# Sulfite reductase hemoprotein beta-component: Fv edit log

Target, sulfite reductase (NADPH) hemoprotein beta-component from Gammaproteobacteria (possibly one domain of it): MWQSHVAEVGLVGKAPDRYNLHLGGNKEGTRVPKMYKENISSAQILEELDLLVEQWSQDRKADEAFGDFVIRAGVVPEVLVSKRDFHA

Starting Fv, VH then VL, each numbered sequentially along its own chain: VH: EVQLVESGGGLVQPGGSLRLSCAASGFTLDNYFMHWVRQAPGKGLEWVAATLASIGVTTYADSVKGRFTISADTSKNTAYLQMNSLRAEDTAVYYCARLDFFSDNRRFYWGQGTLVTVSS VL: DIQMTQSPSSLSASVGDRVTITCRASQSISSRLAWYQQKPGKAPKLLIYSASTLESGVPSRFSGSRSGTDFTLTISSLQPEDFATYYCQQSRLRLTFGQGTKVEIK

Every structure and binding call on this page was computed by structure prediction; none was measured.

## 1. VH T59->W, D104->P and R106->F

With T59->W in CDR-H2 and D104->P and R106->F in CDR-H3, the binder was predicted to hold the target more firmly than the starting design, so this mutant became the incumbent, the design that later edits build on. T59 had packed only against the target's L46. W59 kept that contact, added S42, and its side chain hydrogen-bonded to the S42 backbone. D104 gave up a hydrogen bond to S57 and a salt bridge with R60, while P104 packed against W56 and R60. R106 lost its salt bridge with D50, and F106 settled on V53 and S57 instead. Nearby, F33 lost L46 and F101 lost D50. A likely reason for the gain is the extra nonpolar surface the new side chains brought to this helical face, but the three edits were not separated.

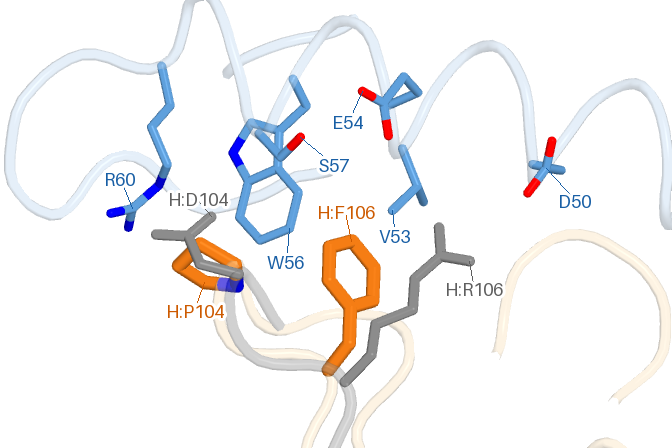
Close-up of VH D104->P and R106->F near target residues D50, V53, E54, W56, S57 and R60, with the old side chains in gray, the new ones in orange and the target in blue. Here and below, any dashes link polar atoms that lie close in one sampled model; a bond that most other predictions lack is treated as absent in the text.

## 2. VH F33->E

Predicted affinity for the target after F33->E in CDR-H1: greatly reduced. The incumbent stayed as it was. F33 sat at the edge of the target's helix, making only slight contact with L49. E33 made equally slight contact, now with L46. The contacts hardly changed, so the chemistry is the better clue: a negative charge was probably poorly suited to a spot beside two leucines.

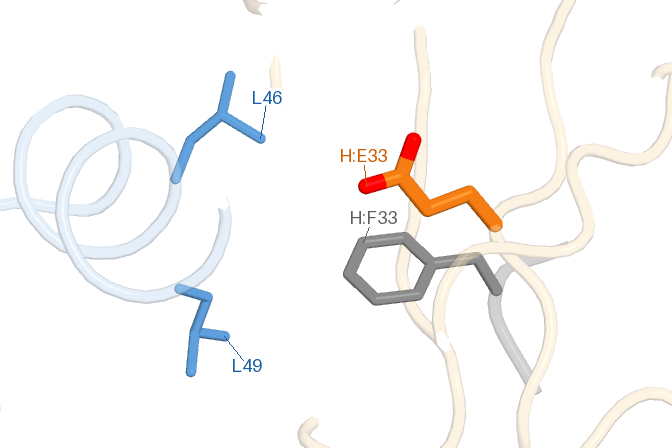
Close-up of VH F33->E near target residues L46 and L49.

## 3. VL S30->N and R94->N

With S30->N in CDR-L1 and R94->N in CDR-L3 in place, the mutant was predicted to underperform the incumbent, which was kept. N30 preserved the hydrogen bond that S30 made to the target's E54 and also packed against it. At position 94, the arginine had lain against L46, and the shorter asparagine made only slight contact there. VH N31 picked up a contact with V6. The weaker hold on L46 may have contributed, though the pair was tested together and neither edit can be blamed alone.

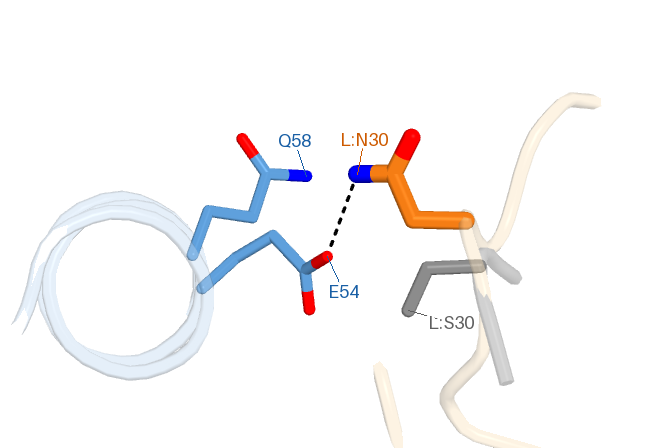
Close-up of VL S30->N near target residues E54 and Q58.

## 4. VH I55->L

With I55->L in CDR-H2, the binder was predicted to hold the target more firmly, and the mutant became the new incumbent. Both side chains packed against L11 on a strand of the target. The differences appeared nearby: N31 now touched V6, F33 regained L46, and F101 regained D50. Isoleucine and leucine are equally greasy and equal in size, so the gain presumably came from leucine's different branching, which may have let the neighboring loops settle better.

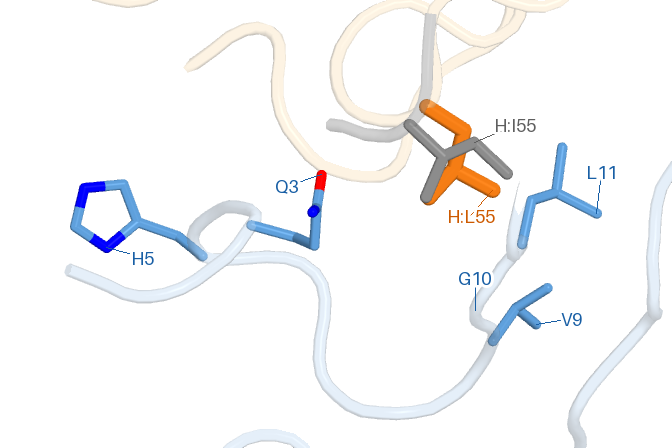
Close-up of VH I55->L near target residues Q3, H5, V9, G10 and L11.

## 5. VL R32->H and R94->M

Predicted affinity for the target after R32->H in CDR-L1 and R94->M in CDR-L3: greatly reduced. The edits were dropped. R32 had formed salt bridges with both D50 and E54, two acidic residues on the target's helix. H32 kept only a hydrogen bond to E54. Position 94 made slight contact with L46 before and after, and the backbone hydrogen bond from VL L93 to D50 disappeared. Loss of a firm positive charge facing two acids is the likeliest reason, although the R94 edit came along with it.

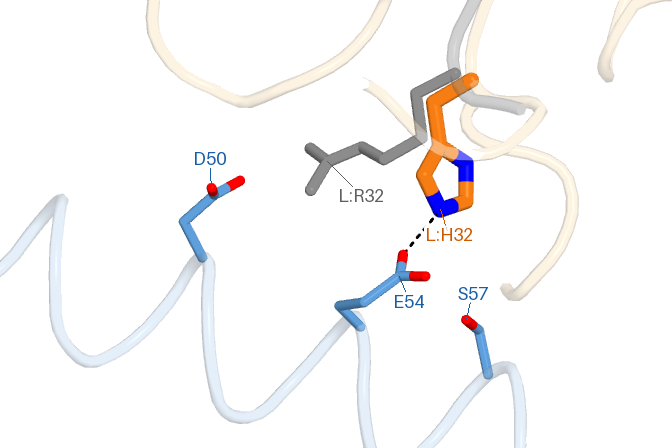
Close-up of VL R32->H near target residues D50, E54 and S57.

## 6. VH S54->M and F102->L with VL L93->T

With S54->M in CDR-H2, F102->L in CDR-H3 and L93->T in CDR-L3 in place, the mutant was predicted to underperform the incumbent by a wide margin, and the incumbent remained. M54 gained a backbone hydrogen bond to the target's S4 and packed against V6. L102 kept V9 and F66 and reached E8, but lost V53. T93 fell to slight contact with D50, where L93 had packed against L46, E47 and D50 and made a backbone hydrogen bond to D50. F101 also lost D50 and V53. The smaller nonpolar surface at 102 and 93 probably outweighed the gains at 54, but with three edits made together the loss cannot be divided among them.

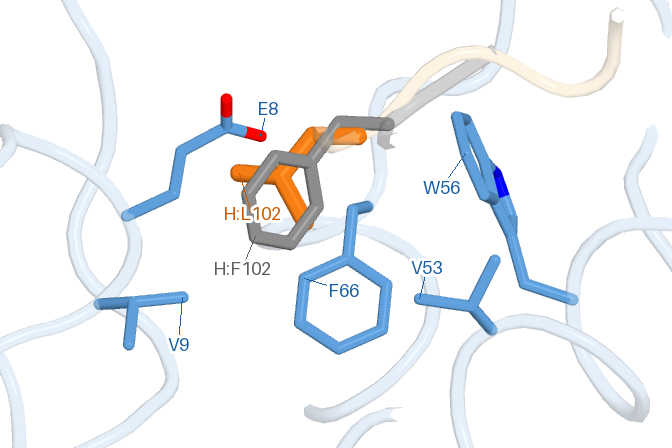
Close-up of VH F102->L near target residues E8, V9, V53, W56 and F66.

## 7. VH F106->V

With F106->V in CDR-H3, the binder was predicted to hold the target less firmly, so F106 stayed in the incumbent. The phenylalanine had packed against V53 and S57, while V106 had no lasting contact with the target. F33 lost L46, F101 lost D50, and VL R32 lost its salt bridge with D50; VL R94 gained L46. Valine is nonpolar too, so the likely problem was size: it seems too small to fill the space the ring had occupied.

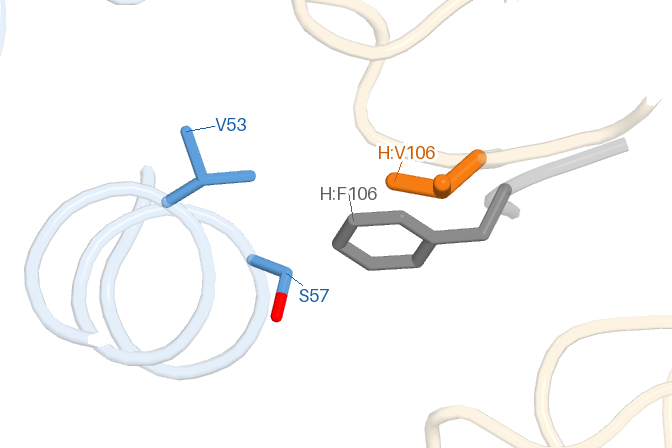
Close-up of VH F106->V near target residues V53 and S57.

## 8. VH N31->Y and F106->L

Predicted affinity for the target after N31->Y in CDR-H1 and F106->L in CDR-H3: reduced. The incumbent was unchanged. Y31 made many more contacts than N31, which had touched only V6: it packed against V6, A7, E8 and K27, and its side chain hydrogen-bonded to E8 and to the E8 backbone. L106, however, lost both V53 and S57, and F101 lost D50. The missing aromatic ring at 106 may have cost more than the tyrosine brought in, but the effect of N31->Y alone is unknown.

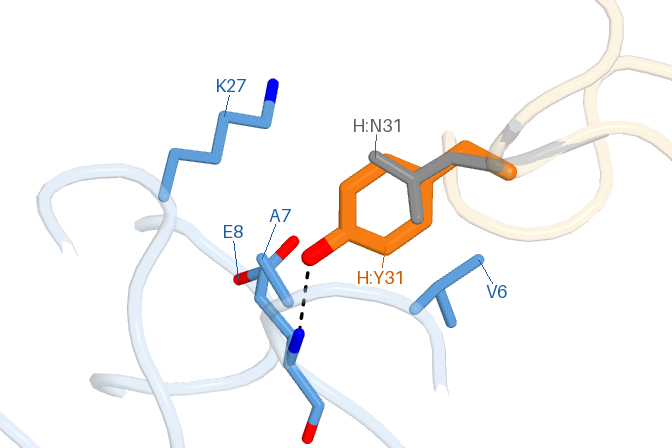
Close-up of VH N31->Y near target residues V6, A7, E8 and K27.

## 9. VH F102->N

With F102->N in CDR-H3 in place, the mutant was predicted to underperform the incumbent by a wide margin, and F102 was retained. The phenylalanine had packed against V9, V53 and F66, a nonpolar patch shared by strand and helix. N102 made only slight contact with K27 and W56. F101 moved onto V9 but lost D50. The likely cause is simple polarity: asparagine offers little to a greasy patch.

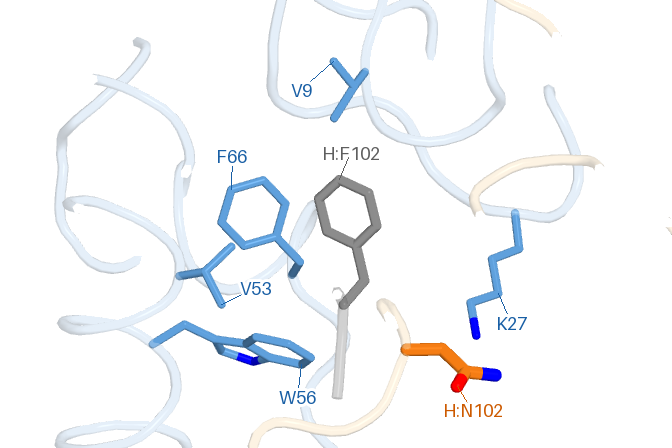
Close-up of VH F102->N near target residues V9, K27, V53, W56 and F66.

## 10. VH W59->L with VL S30->N

With W59->L in CDR-H2 and S30->N in CDR-L1, the binder was predicted to hold the target far less firmly, and neither edit was carried forward. L59 still packed against L46 but lost S42, including the hydrogen bond from the tryptophan side chain to the S42 backbone. N30 kept its hydrogen bond to E54 and packed against it. VH V57 gained L46 but lost L11 and Y19, and VL L93 lost its backbone hydrogen bond to D50. Leucine cannot replace tryptophan's hydrogen bond or its breadth, which may explain much of the drop, though S30->N was changed too.

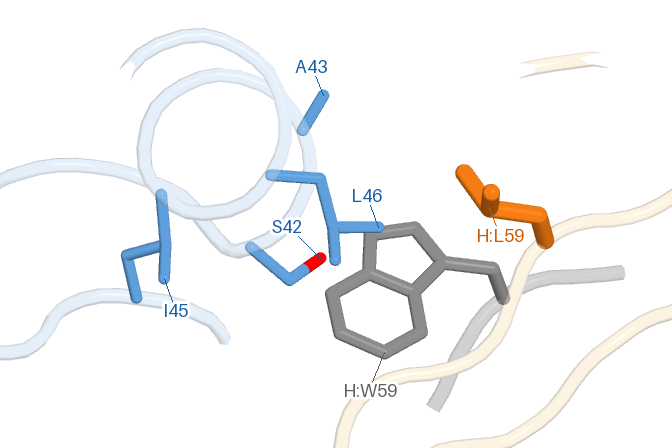
Close-up of VH W59->L near target residues S42, A43, I45 and L46.

## 11. VH T58->S and L99->H

Predicted affinity for the target after T58->S in CDR-H2 and L99->H in CDR-H3: improved. This mutant became the incumbent. Position 58 made slight contact with S42 both before and after, and position 99 had no steady contact with the target in either form. The only new contact was VL R92 packing against E54. The contacts do not explain the result, and the two edits were not separated.

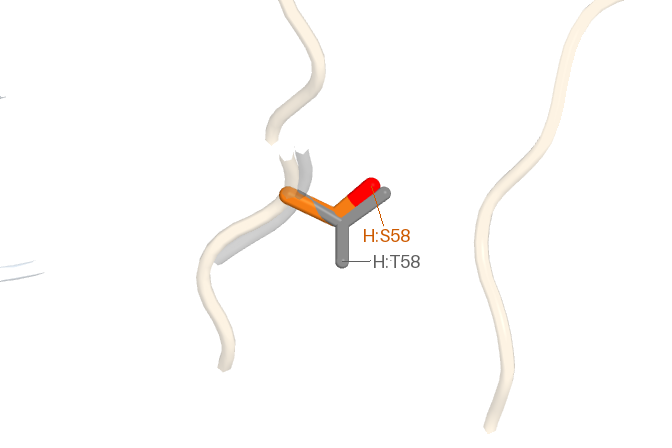
Close-up of VH T58->S, with no target residue close enough to be drawn.

## 12. VH F106->M with VL R32->A

With F106->M in CDR-H3 and R32->A in CDR-L1 in place, the mutant was predicted to underperform the incumbent by a wide margin, so both original residues stayed. M106 held V53 but lost S57. A32 touched nothing steadily, ending the salt bridges with D50 and E54. There was some compensation: VL R92 formed a salt bridge with E54, VL S30 packed against Q58, and VL R94 reached L46. On the VH side, F33 lost L46, V57 lost S42 and F101 lost D50. Removing a positive charge that faced two acids probably hurt, but the share due to F106->M is unresolved.

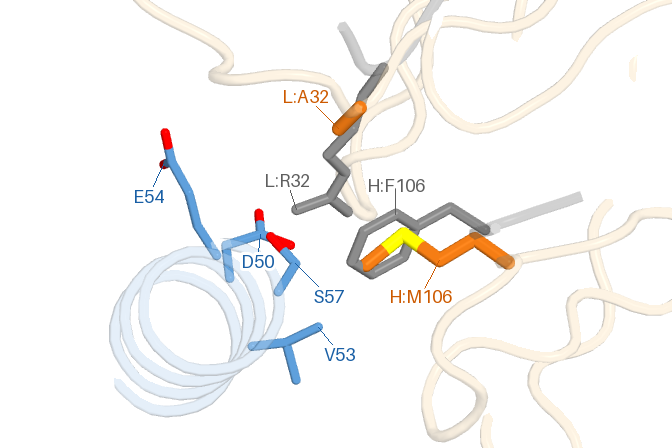
Close-up of VH F106->M and VL R32->A near target residues D50, V53, E54 and S57.

## 13. VH S58->R and F106->L with VL S30->D

With S58->R in CDR-H2, F106->L in CDR-H3 and S30->D in CDR-L1, the binder was predicted to hold the target far less firmly, and the incumbent stood. R58 made the same slight contact with S42 as S58 had. L106 again lost V53 and S57. D30 exchanged the hydrogen bond to E54 for one to S57 and packed against Q58. F33 lost L46, and VL R92 lost E54. An added negative charge near E54 may have been unfavorable, but with three edits at once this remains a guess.

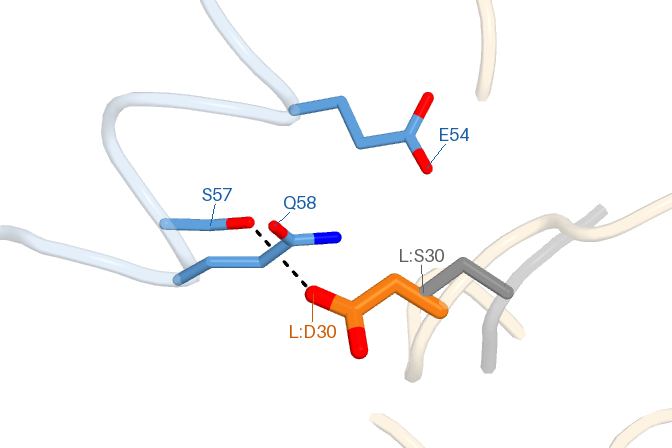
Close-up of VL S30->D near target residues E54, S57 and Q58.

## 14. VH F101->I

Predicted affinity for the target after F101->I in CDR-H3: greatly reduced. F101 stayed. The phenylalanine had packed against L49, D50 and V53 along the target's helix, whereas I101 made only slight contact with V53 and W56. V57 also lost S42. Isoleucine is nonpolar as well, but smaller and without a ring, so lost reach is the probable reason.

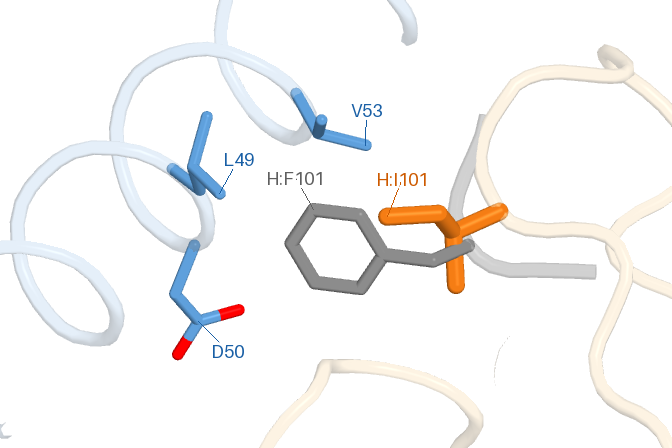
Close-up of VH F101->I near target residues L49, D50 and V53.

## 15. VH L55->S and F101->V with VL R92->N

With L55->S in CDR-H2, F101->V in CDR-H3 and R92->N in CDR-L3 in place, the mutant was predicted to underperform the incumbent by a wide margin, and nothing was carried forward. S55 kept only L11 of the strand residues that L55 had covered (H5, V6, V9, G10 and L11). V101 made slight contact with V53 and W56. N92 still packed against D50 but lost its salt bridge there and its contact with E54. The whole modelled pose also shifted, so individual losses are hard to weigh. Shrinking two nonpolar side chains and removing a charge plausibly loosened the fit together.

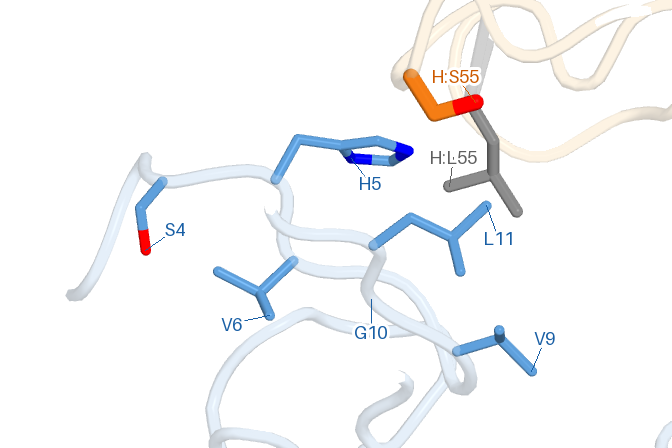
Close-up of VH L55->S near target residues S4, H5, V6, V9, G10 and L11.

## 16. VH F106->W with VL R32->Y

With F106->W in CDR-H3 and R32->Y in CDR-L1, the binder was predicted to hold the target far less firmly, and the incumbent was kept. W106 made only slight contact with V53. Y32 hydrogen-bonded to S57 and packed against it, but the salt bridges with D50 and E54 were gone. VL R92 gained a salt bridge with E54 and VL R94 reached L46, while F33 lost L46, F101 lost D50 and VL S30 lost its hydrogen bond to E54. Tyrosine's lack of positive charge is a probable factor, and the bulkier ring at 106 may be another.

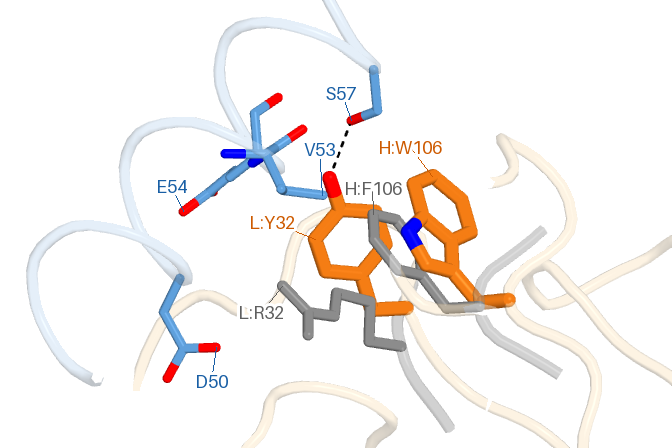
Close-up of VL R32->Y and VH F106->W near target residues D50, V53, E54 and S57.

## Final design

The overall best was the mutant from trial 11, which combined VH I55->L, T58->S, T59->W, L99->H, D104->P and R106->F. It was predicted to bind far better than the starting design.

Final Fv, VH then VL: VH: EVQLVESGGGLVQPGGSLRLSCAASGFTLDNYFMHWVRQAPGKGLEWVAATLASLGVSWYADSVKGRFTISADTSKNTAYLQMNSLRAEDTAVYYCARHDFFSPNFRFYWGQGTLVTVSS VL: DIQMTQSPSSLSASVGDRVTITCRASQSISSRLAWYQQKPGKAPKLLIYSASTLESGVPSRFSGSRSGTDFTLTISSLQPEDFATYYCQQSRLRLTFGQGTKVEIK

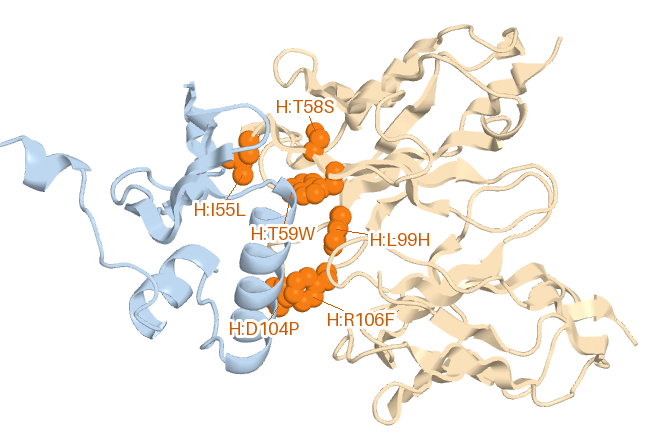
The whole final complex, with the target in pale blue, the binder in pale orange and the side chains that differ from the start as orange spheres.

## What this target wants from a binder

The predictions favor a nonpolar, largely aromatic VH surface against the target's helix and neighboring strands. The clearest positions are VH F101 and F102: F101->I and F102->N each brought a large predicted loss on their own. F106 also looks best as phenylalanine. Valine alone was worse, and leucine, methionine and tryptophan all appeared in losing combinations, so both too little and too much bulk are suspect. VH 33 should not carry a negative charge. VH 55 favors leucine over isoleucine, and serine there fared badly in a group. Tryptophan at VH 59 suits S42 and L46, though it was only ever tested alongside other edits.

On the VL side, the target's D50 and E54 call for positive charge. Replacing R32 with histidine, alanine or tyrosine always accompanied a large predicted loss, each time with a second edit present. R92 and L93 also appear worth keeping, on thinner evidence, and no change at S30 was tested alone. New contacts are not enough by themselves: N31->Y and S54->M both added some in mutants that were predicted to be worse. The benefit of T58->S with L99->H remains unexplained, so it is best treated as an observation, not a rule.